# Reviewing a minibinder against proline dehydrogenase

This site on a proline dehydrogenase from the Terrabacteria group poses a mixed chemical problem: a binder must cover aromatic and aliphatic side chains while accommodating the arginines, lysines and exposed backbone beside them. Every structure here is a prediction, and each outcome comes from a computed assessment of the interface rather than an experiment.

Target sequence: MLGEVLLAASRNKRARRAVSRFPLTRRVVDRFVAGEQTIDAVTATRRLADLGLMSTIDHLGEEVRDTGAAVETTKAYVRLLEALRPLGFGDRAEVSVKLSAVGQALDDGMALDHAQRICEAARENGSTVTLDMEDHTTVDSTLAILRALRTDFPDTGVAIQSYLFRSEADCRDLRDSRVRLVKGAYDEPASVAYQRGSEVDRAYVRCLKVLMSGTGYPMIATHDDRLITIAETLADGRPGYEFQMLYGIRTDKQLALARSGANVRVYVPYGDDWYGYFMRRLAERPANVTFFLRSLGGK

Starting 76-residue minibinder: MSEEEEEKKEFEEIARELEEDIETAPEDIKKLYRKILKELRKIASNKGMKREERRRLYGIIRLIINFIRYLLDWGM

A model of the two together, with the target as the first chain:
């Protein structure tokens, strides 16, 4: 199907070369990705810190199809955290981890073991790990792994996606902990998720009310000014919460919020497989990619 | 429809979609989109370029535009 074709394209060296040689590709990649190497993520983190912004850093690695790939992801995160340690950022420079990148599709126990090693390295910095949520089929597994991690790492955070019907209840269960609230970007069936933007927005507000009423640390991940304003109103003087925004998007707003005294954390992707990440994201919305793939098969 | 007419329609679709994206994007993203649109127009007007090469470049531009849209929809 189209998803399988796009995944094949993510592995295609000819396609990677064609996209990489296009003059605007580097400009786009440099805008939204800190770079390919550990030092690029560290450099971006230092620049953000100088501007009063915190970071959560996501490693873009190869598709994890075997245990070796999961080990390499874990090593990359540990290497990053070790490089950050002497800089003294503490929890102002944390990491975001997708459990699929550490072997969740292969074995939940493997994913837990790798996530524990990343959490150990983060703790040595005085920092945290936040687990990203992926598609709806992984939510129960991710929350189970989260509970196991929190035995030794109680400040481990998790993303919750407001477009899923279940998420308000999950927010109630998690309201005394660290939760990143996002809308959601996966192509989810109507049986489990709201399909219209207005419904997703209203669900976001309902989840946000739950989180703000708890004793935890809400992390409001959005670029939407309306939701940011609502969050500030709902916070009503509560002592701890933060906004999160993507690296390279609405940089002026990031700075304005920080200057006003808000806590702002920037989600910073880095790694050498930005092309694979890019193509895998587009596999969820394949209509516009079919044309490119045909052009590569050119006569 | 001839291959030339098909190619022209493809350019017009990409340009229209990009201009719509520009209207609603944050100002710093509008600047990026305008650069992409300028590059698209250069490719379209290059009569020395083979049709297959031009269409390949249109495909790459579509991928870049869709990646930016994905990010703007808050696809973390």
């Amino acid at each position: 199907m189209l998803g399988e074709v796009l995944l094949a394209a993510s592995r295609n060296k000819r396609a990677r070369r064609a996209v990489s040689r296009f003059p605007l590709t580097r400009r786009v990649v440099d805008r939204f990705v800190a770079g390919e190497q550990t030092i690029d993520a560290v450099t971006a983190t230092r620049r953000l810190a100088d501007l009063g912004l915190m970071s959560t850093i996501d490693h873009l690695g190869e598709e994890v199809r075997d245990t070796g790939a999961a080990v390499e992801t874990t090593k990359a995160y540990v290497r990053l955290l070790e490089a950050l340690r002497p800089l003294g950022f503490g929890d102002r420079a944390e990491v975001s981890v997708k459990l699929s990148a550490v072997g969740q599709a292969l074995d939940d126990g493997m994913a837990l073991d790798h996530a524990q090693r990343i959490c150990e390295a983060a703790r040595e910095n005085g920092s945290t790990v936040t687990l990203d949520m992926e598609d709806h089929t992984t939510v129960d597994s991710t929350l189970a792994i989260l509970r196991a991690l929190r035995t030794d790492f109680p400040d481990t955070g998790v993303a919750i996606q407001s477009y899923l019907f279940r998420s308000e209840a999950d927010c109630r269960d998690l309201r005394d902990s660290r939760v990143r609230l996002v809308k959601g970007a996966y192509d989810e069936p109507a049986s489990v998720a709201y399909q219209r933007g207005s419904e997703v927005d209203r669900a976001y507000v309902r989840c946000l009310k739950v989180l703000m009423s708890g004793t935890g640390y809400p992390m409001i991940a959005t670029h939407d000014d309306r939701l940011i304003t609502i969050a500030e109103t709902l916070a009503d003087g509560r002592p701890g919460y933060e906004f999160q925004m993507l690296y390279g998007i609405r940089t002026d707003k990031q700075l304005a919020l920080a200057r006003s005294g808000a806590n702002v954390r920037v989600y910073v992707p880095y790694g050498d497989d930005w092309y694979g990440y890019f193509m895998r994201r587009l596999a969820e919305r394949p209509a516009n990619v079919t044309f490119f793939l045909r052009s590569l098969g050119g006569k | 429809m001839s291959e030339e007419e098909e190619e022209k329609k493809e350019f017009e679709e990409i340009a229209r979609e990009l201009e719509e994206d520009i209207e609603t994007a944050p100002e710093d993203i509008k600047k990026l989109y305008r650069k992409i649109l300028k590059e698209l127009r250069k490719i379209a007007s290059n009569k020395g370029m083979k049709r297959e090469e031009r269409r390949r470049l249109y495909g790459i531009i579509r991928l870049i535009i869709n990646f930016i849209r994905y990010l703007l929809d808050w696809g973390m």

Each round makes swaps in the parent, the best design so far.

## 1. Leu63Arg+Phe67Gln

This pair is predicted to be severely damaging. In the parent, Leu63 contacts the target's Phe278, Leu282 and Phe292, and Phe67 meets target Val28, Tyr277 and Phe278. The variant cannot be placed reliably, probably because polar groups are costly to bury there.

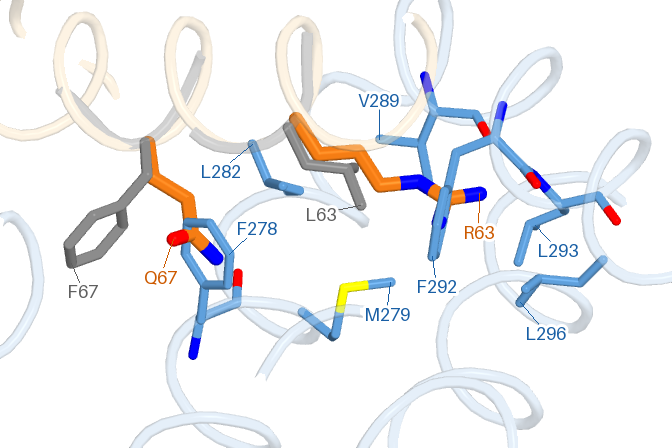
Leu63Arg+Phe67Gln laid onto the parent's pose, with old side chains gray, new ones orange, and target residues including Phe278, Leu282 and Phe292 blue. The close-ups each come from a single predicted structure, whose polar contacts are dashed; a bond that most other predictions lack is treated as absent in the text.

## 2. Asp28Glu+Glu39Asn+Glu52Met+Leu71Gln

The variant is predicted to bind worse. Binder Glu28 hydrogen-bonds to the target backbone at Arg250 and Thr251 but gives up aspartate's salt bridge to target Arg31. Binder Asn39 loses target Phe22, binder Gln71 loses target Leu246, and position 52 stays unengaged. Lost charge pairing and thinner nonpolar packing may both contribute.

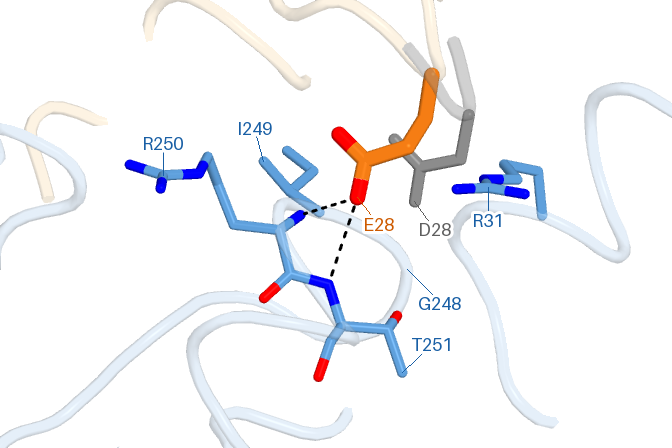
Asp28Glu beside target Arg31, Arg250 and Thr251.

## 3. Asn66Phe+Arg69Leu

Predicted binding is far worse, with no dependable pose. The parent's Asn66 hydrogen-bonds to target Asn288, while its Arg69 has no steady partner. A phenyl ring cannot supply that bond, a plausible but unisolated cause.

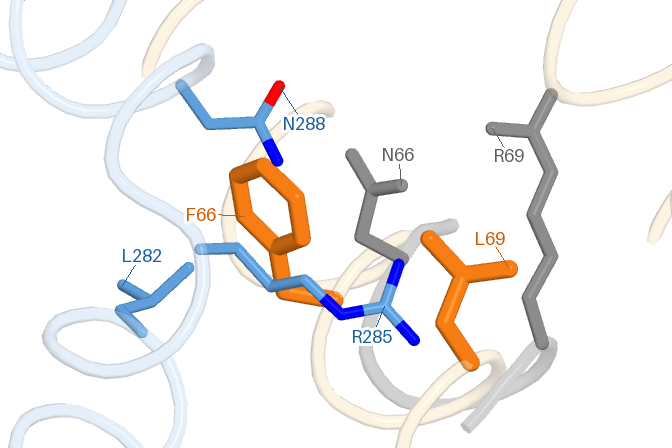
Asn66Phe+Arg69Leu near target Leu282, Arg285 and Asn288.

## 4. Pro26Glu+Asn66Val

These swaps are predicted to be damaging. Binder position 26 still rests against target Arg250, but Val66 trades the hydrogen bond to target Asn288 for packing against that residue and Leu282. Binder Asp28 also loses a backbone hydrogen bond with target Arg31. The added packing apparently fails to compensate.

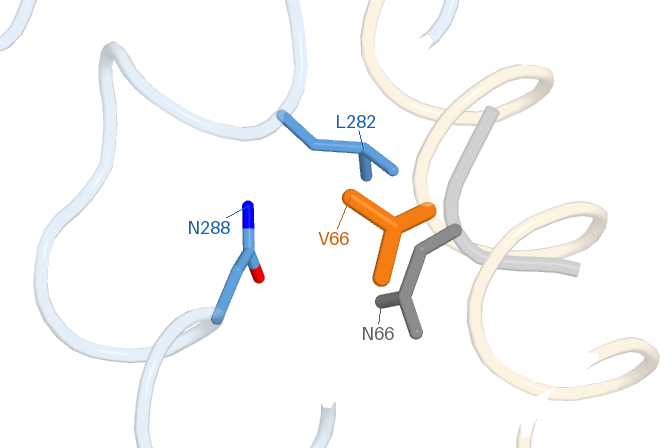
Asn66Val with target Leu282 and Asn288.

## 5. Glu52Pro+Ile60Thr+Leu63Phe+Leu71Gly

This combination is predicted to bind far worse. Binder Thr60 and Phe63 both reach target Val19, but Phe63 leaves target Phe278, and Gly71 abandons target Phe32 and Leu246. The hydrogen bond to target Asn288 also disappears. Proline and glycine may additionally destabilize the binder's third helix.

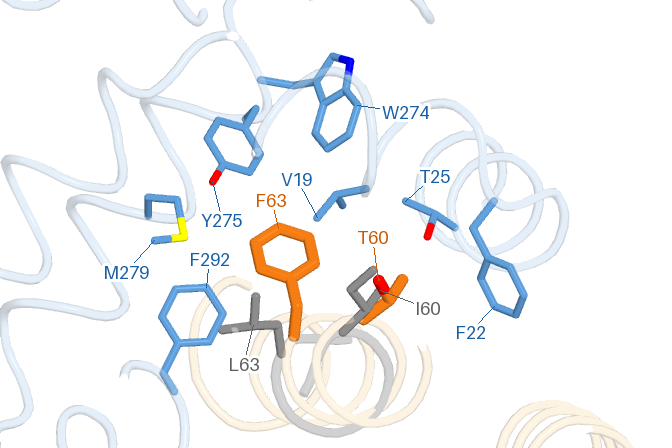
Leu63Phe+Ile60Thr among target Val19, Phe22, Met279 and Phe292.

## 6. Ile29Tyr+Leu63Met

The pair is predicted to be highly damaging. Both positions keep their partners, while Tyr29 adds target Ile249 and Met63 adds target Met279. The contacts do not explain the decline.

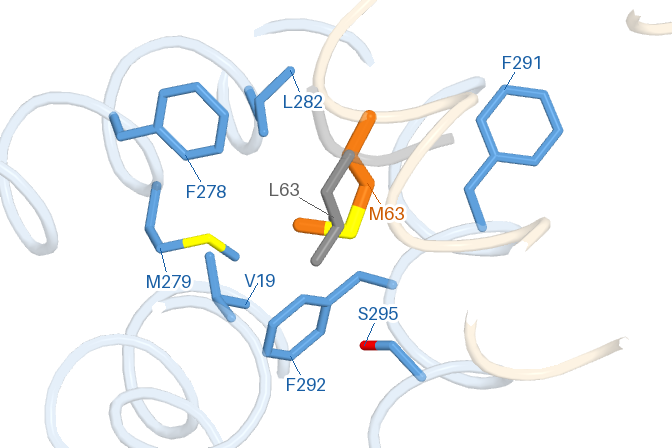
Leu63Met among target Phe278, Met279, Leu282 and Phe292.

## 7. Pro26Ala+Leu32His+Ile43Leu+Leu63Ile

Much worse binding is predicted, and the variant's placement is uncertain. The replaced residues touch target Arg250, Phe32, Phe22 and the Phe278 patch, respectively. Histidine's polarity or altered aliphatic branching could spoil the fit. The starting design remains the parent.

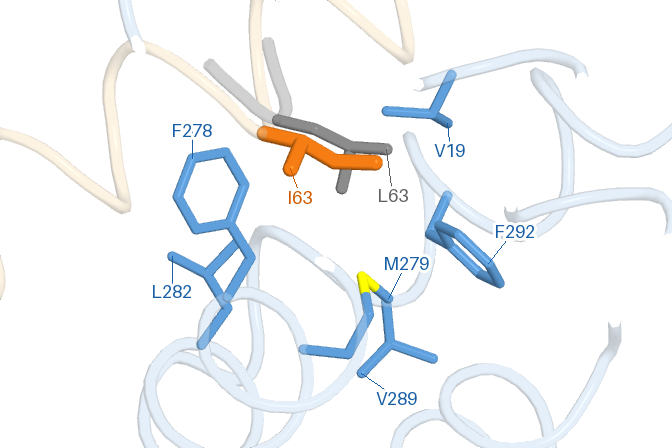
Leu63Ile near target Phe278, Leu282 and Phe292.

## 8. Glu52Ser+Gly59Ala+Ile64Leu+Asn66Ser

This set is predicted to be advantageous, and all its swaps carry forward. Where binder Ile64 meets target Phe22, Leu64 also reaches Leu24, Thr25, Val28 and Phe278. Binder Ala59 settles against target Phe291 and Phe292, where glycine only grazes the former. Binder Ser52 touches target Gly298, and Ser66 retains the hydrogen bond to target Asn288. Fuller packing with that bond intact probably helps, though no swap is tested alone.

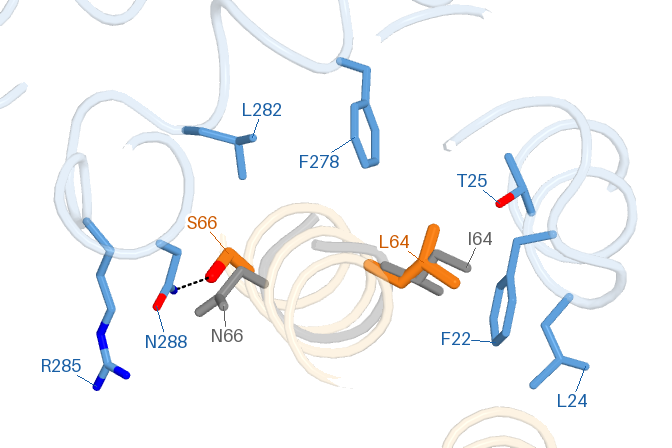
Ile64Leu+Asn66Ser with target Phe22, Leu24, Thr25, Phe278 and Asn288.

## 9. Asp28Ser+Ala59Pro+Ile60Leu+Leu72Asn

Against the new parent, predicted binding is far worse. No trustworthy pose emerges. Serine cannot reproduce Asp28's salt bridge to target Arg31, and proline may distort the binder's helix. The other swaps alter side chains lying against target Phe22 and Ile249, so several causes are possible.

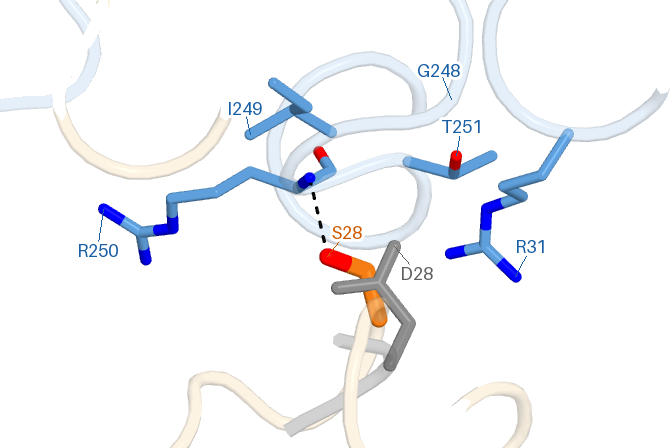
Asp28Ser beside target Arg31 and Arg250.

## 10. Asp28Tyr+Arg55Lys+Arg56Tyr+Ile68His

These swaps are predicted to be very damaging, leaving the complex poorly defined. The parent's Asp28 pairs with target Arg31, its Arg56 touches target Ser295, and its Ile68 covers target Val28; its Arg55 has no lasting contact. Removing the acid and making a nonpolar contact polar are both suspects.

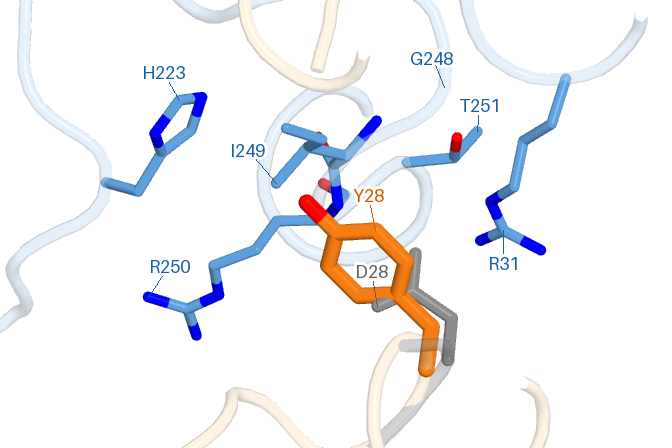
Asp28Tyr laid onto the parent's pose, near target Arg31, Ile249 and Arg250.

## 11. Asp28Leu+Leu71Thr

The variant is predicted to bind much worse and has no reliable placement. Leucine removes the charge facing target Arg31, while threonine is probably too short and polar to replace binder Leu71 against target Phe32 and Leu246.

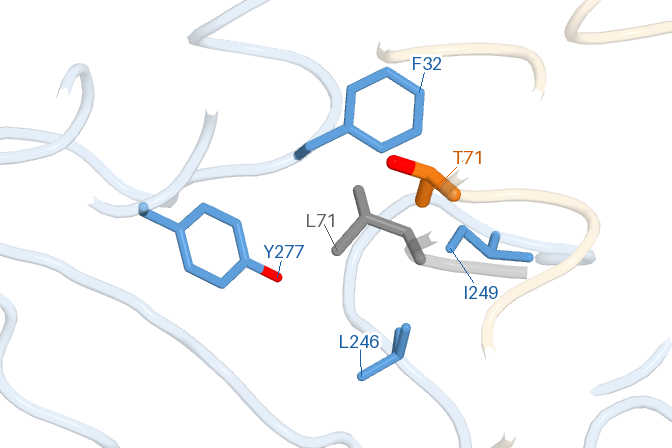
Leu71Thr with target Phe32, Leu246, Ile249 and Tyr277.

## 12. Lys35Ile+Gly75Arg

Better binding is predicted, and this variant becomes the parent. Binder Ile35 keeps lysine's contact with target Arg27, presumably without the repulsion. Whereas Gly75 only brushes the target, Arg75 forms backbone-to-backbone hydrogen bonds with target Gly184 and Ala185. Binder Leu72 gains a backbone hydrogen bond with target His223, and binder Asp73 a salt bridge to target Lys183. Charge relief, a better-seated tail, or both may be responsible.

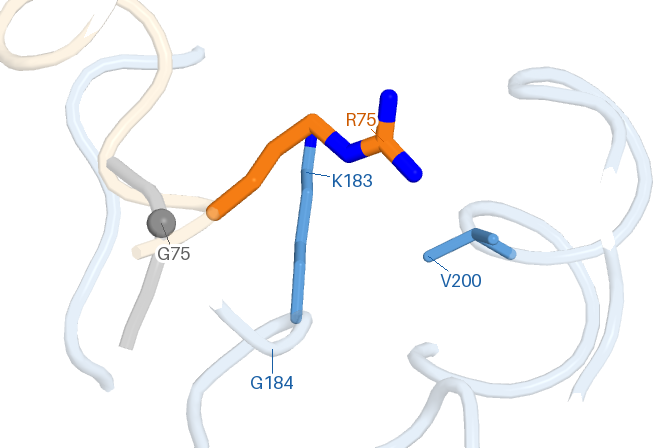
Gly75Arg, with the old binder laid onto the new pose, near target Lys183, Gly184 and Val200.

## 13. Ile43Phe+Arg56Tyr+Ile61Leu+Leu63Ala

This round is predicted to be strongly damaging. Binder positions 43 and 61 stay on target Phe22, and Tyr56 adds target Ala18. Binder Ala63, however, keeps only target Leu282, losing Phe278, Asn288, Val289 and Phe292, which likely leaves a cavity.

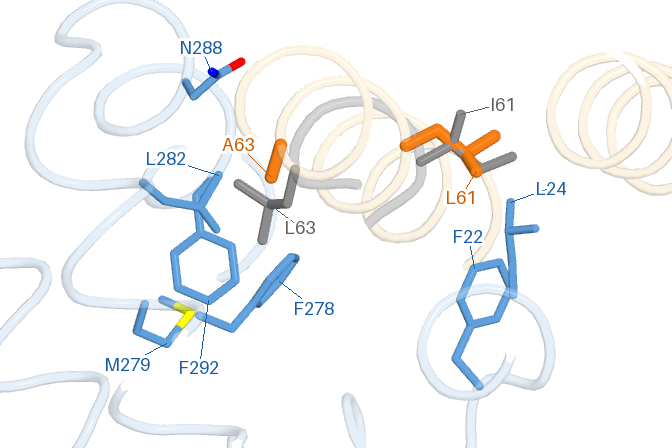
Leu63Ala+Ile61Leu among target Phe22, Phe278, Leu282 and Phe292.

## 14. Glu10Phe+Arg56Phe+Leu63Met+Arg69Gln

The design is predicted to bind worse. Binder Phe10 newly reaches target Phe291, Arg294 and Ser295, Phe56 shifts from target Ser295 to Ala18, and Gln69 removes a like charge near target Arg285. Binder Met63 gains target Val19 and Met279 but loses partners including Phe278 and Phe292, which may outweigh the gains.

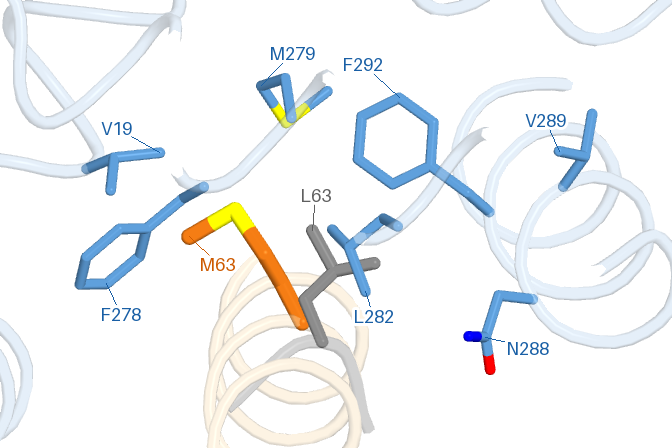
Leu63Met with target Val19, Phe278, Met279 and Phe292.

## 15. Asp28Trp+Leu57Met

Far worse binding is predicted. Binder Met57 keeps leucine's contact with target Phe22. Binder Trp28 lies against target Ile249 and Arg250 but forfeits the salt bridge to Arg31 and the hydrogen bonds to the target backbone. Binder Pro26, Ile29 and Glu39 lose contacts too, suggesting that the bulky ring unsettles this edge.

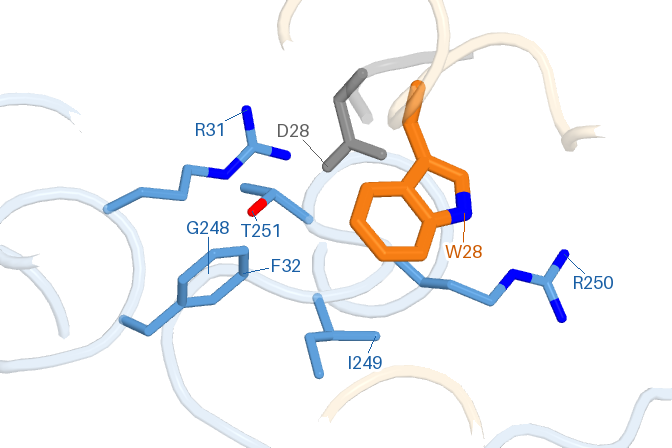
Asp28Trp beside target Arg31, Ile249 and Arg250.

## The resulting design

The best design comes from round 12 and is predicted to bind far better than the start, with a confidently modelled interface. It carries Lys35Ile+Glu52Ser+Gly59Ala+Ile64Leu+Asn66Ser+Gly75Arg.

Final sequence: MSEEEEEKKEFEEIARELEEDIETAPEDIKKLYRIILKELRKIASNKGMKRSERRRLYAIIRLLISFIRYLLDWRM

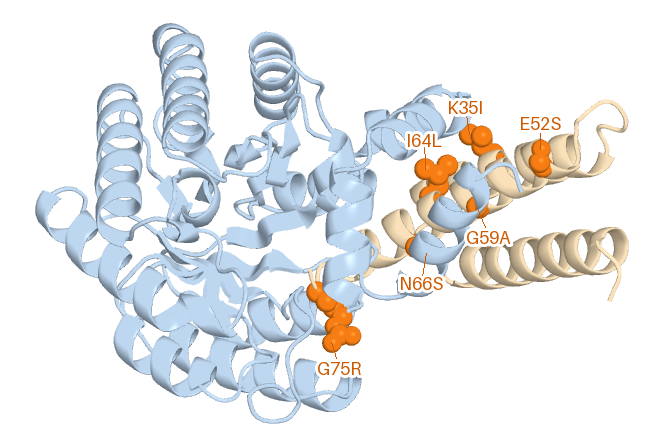
The whole final complex, with the target pale blue, the binder pale orange, and side chains that differ from the start as orange spheres.

## What this target wants

The predictions favor a closely fitted nonpolar helix face. Binder Ala59, Ile60, Leu63, Leu64 and Phe67 cover the surface around target Phe22, Phe278 and Phe292, while binder Leu71 and Trp74 meet target Leu246. Around this core, they favor binder Asp28 opposite target Arg31, a small hydrogen-bonding residue at 66 for target Asn288, an uncharged residue at 35 beside target Arg27, and a tail whose backbone pairs with target Gly184 and Ala185.

Every variant replacing binder Asp28, Leu63 or Leu71, making position 66 nonpolar, or adding proline to the third helix is predicted to bind worse. Those swaps always come with others, so individual blame is an inference, but the predictions favor avoiding them, even when the replacement looks conservative.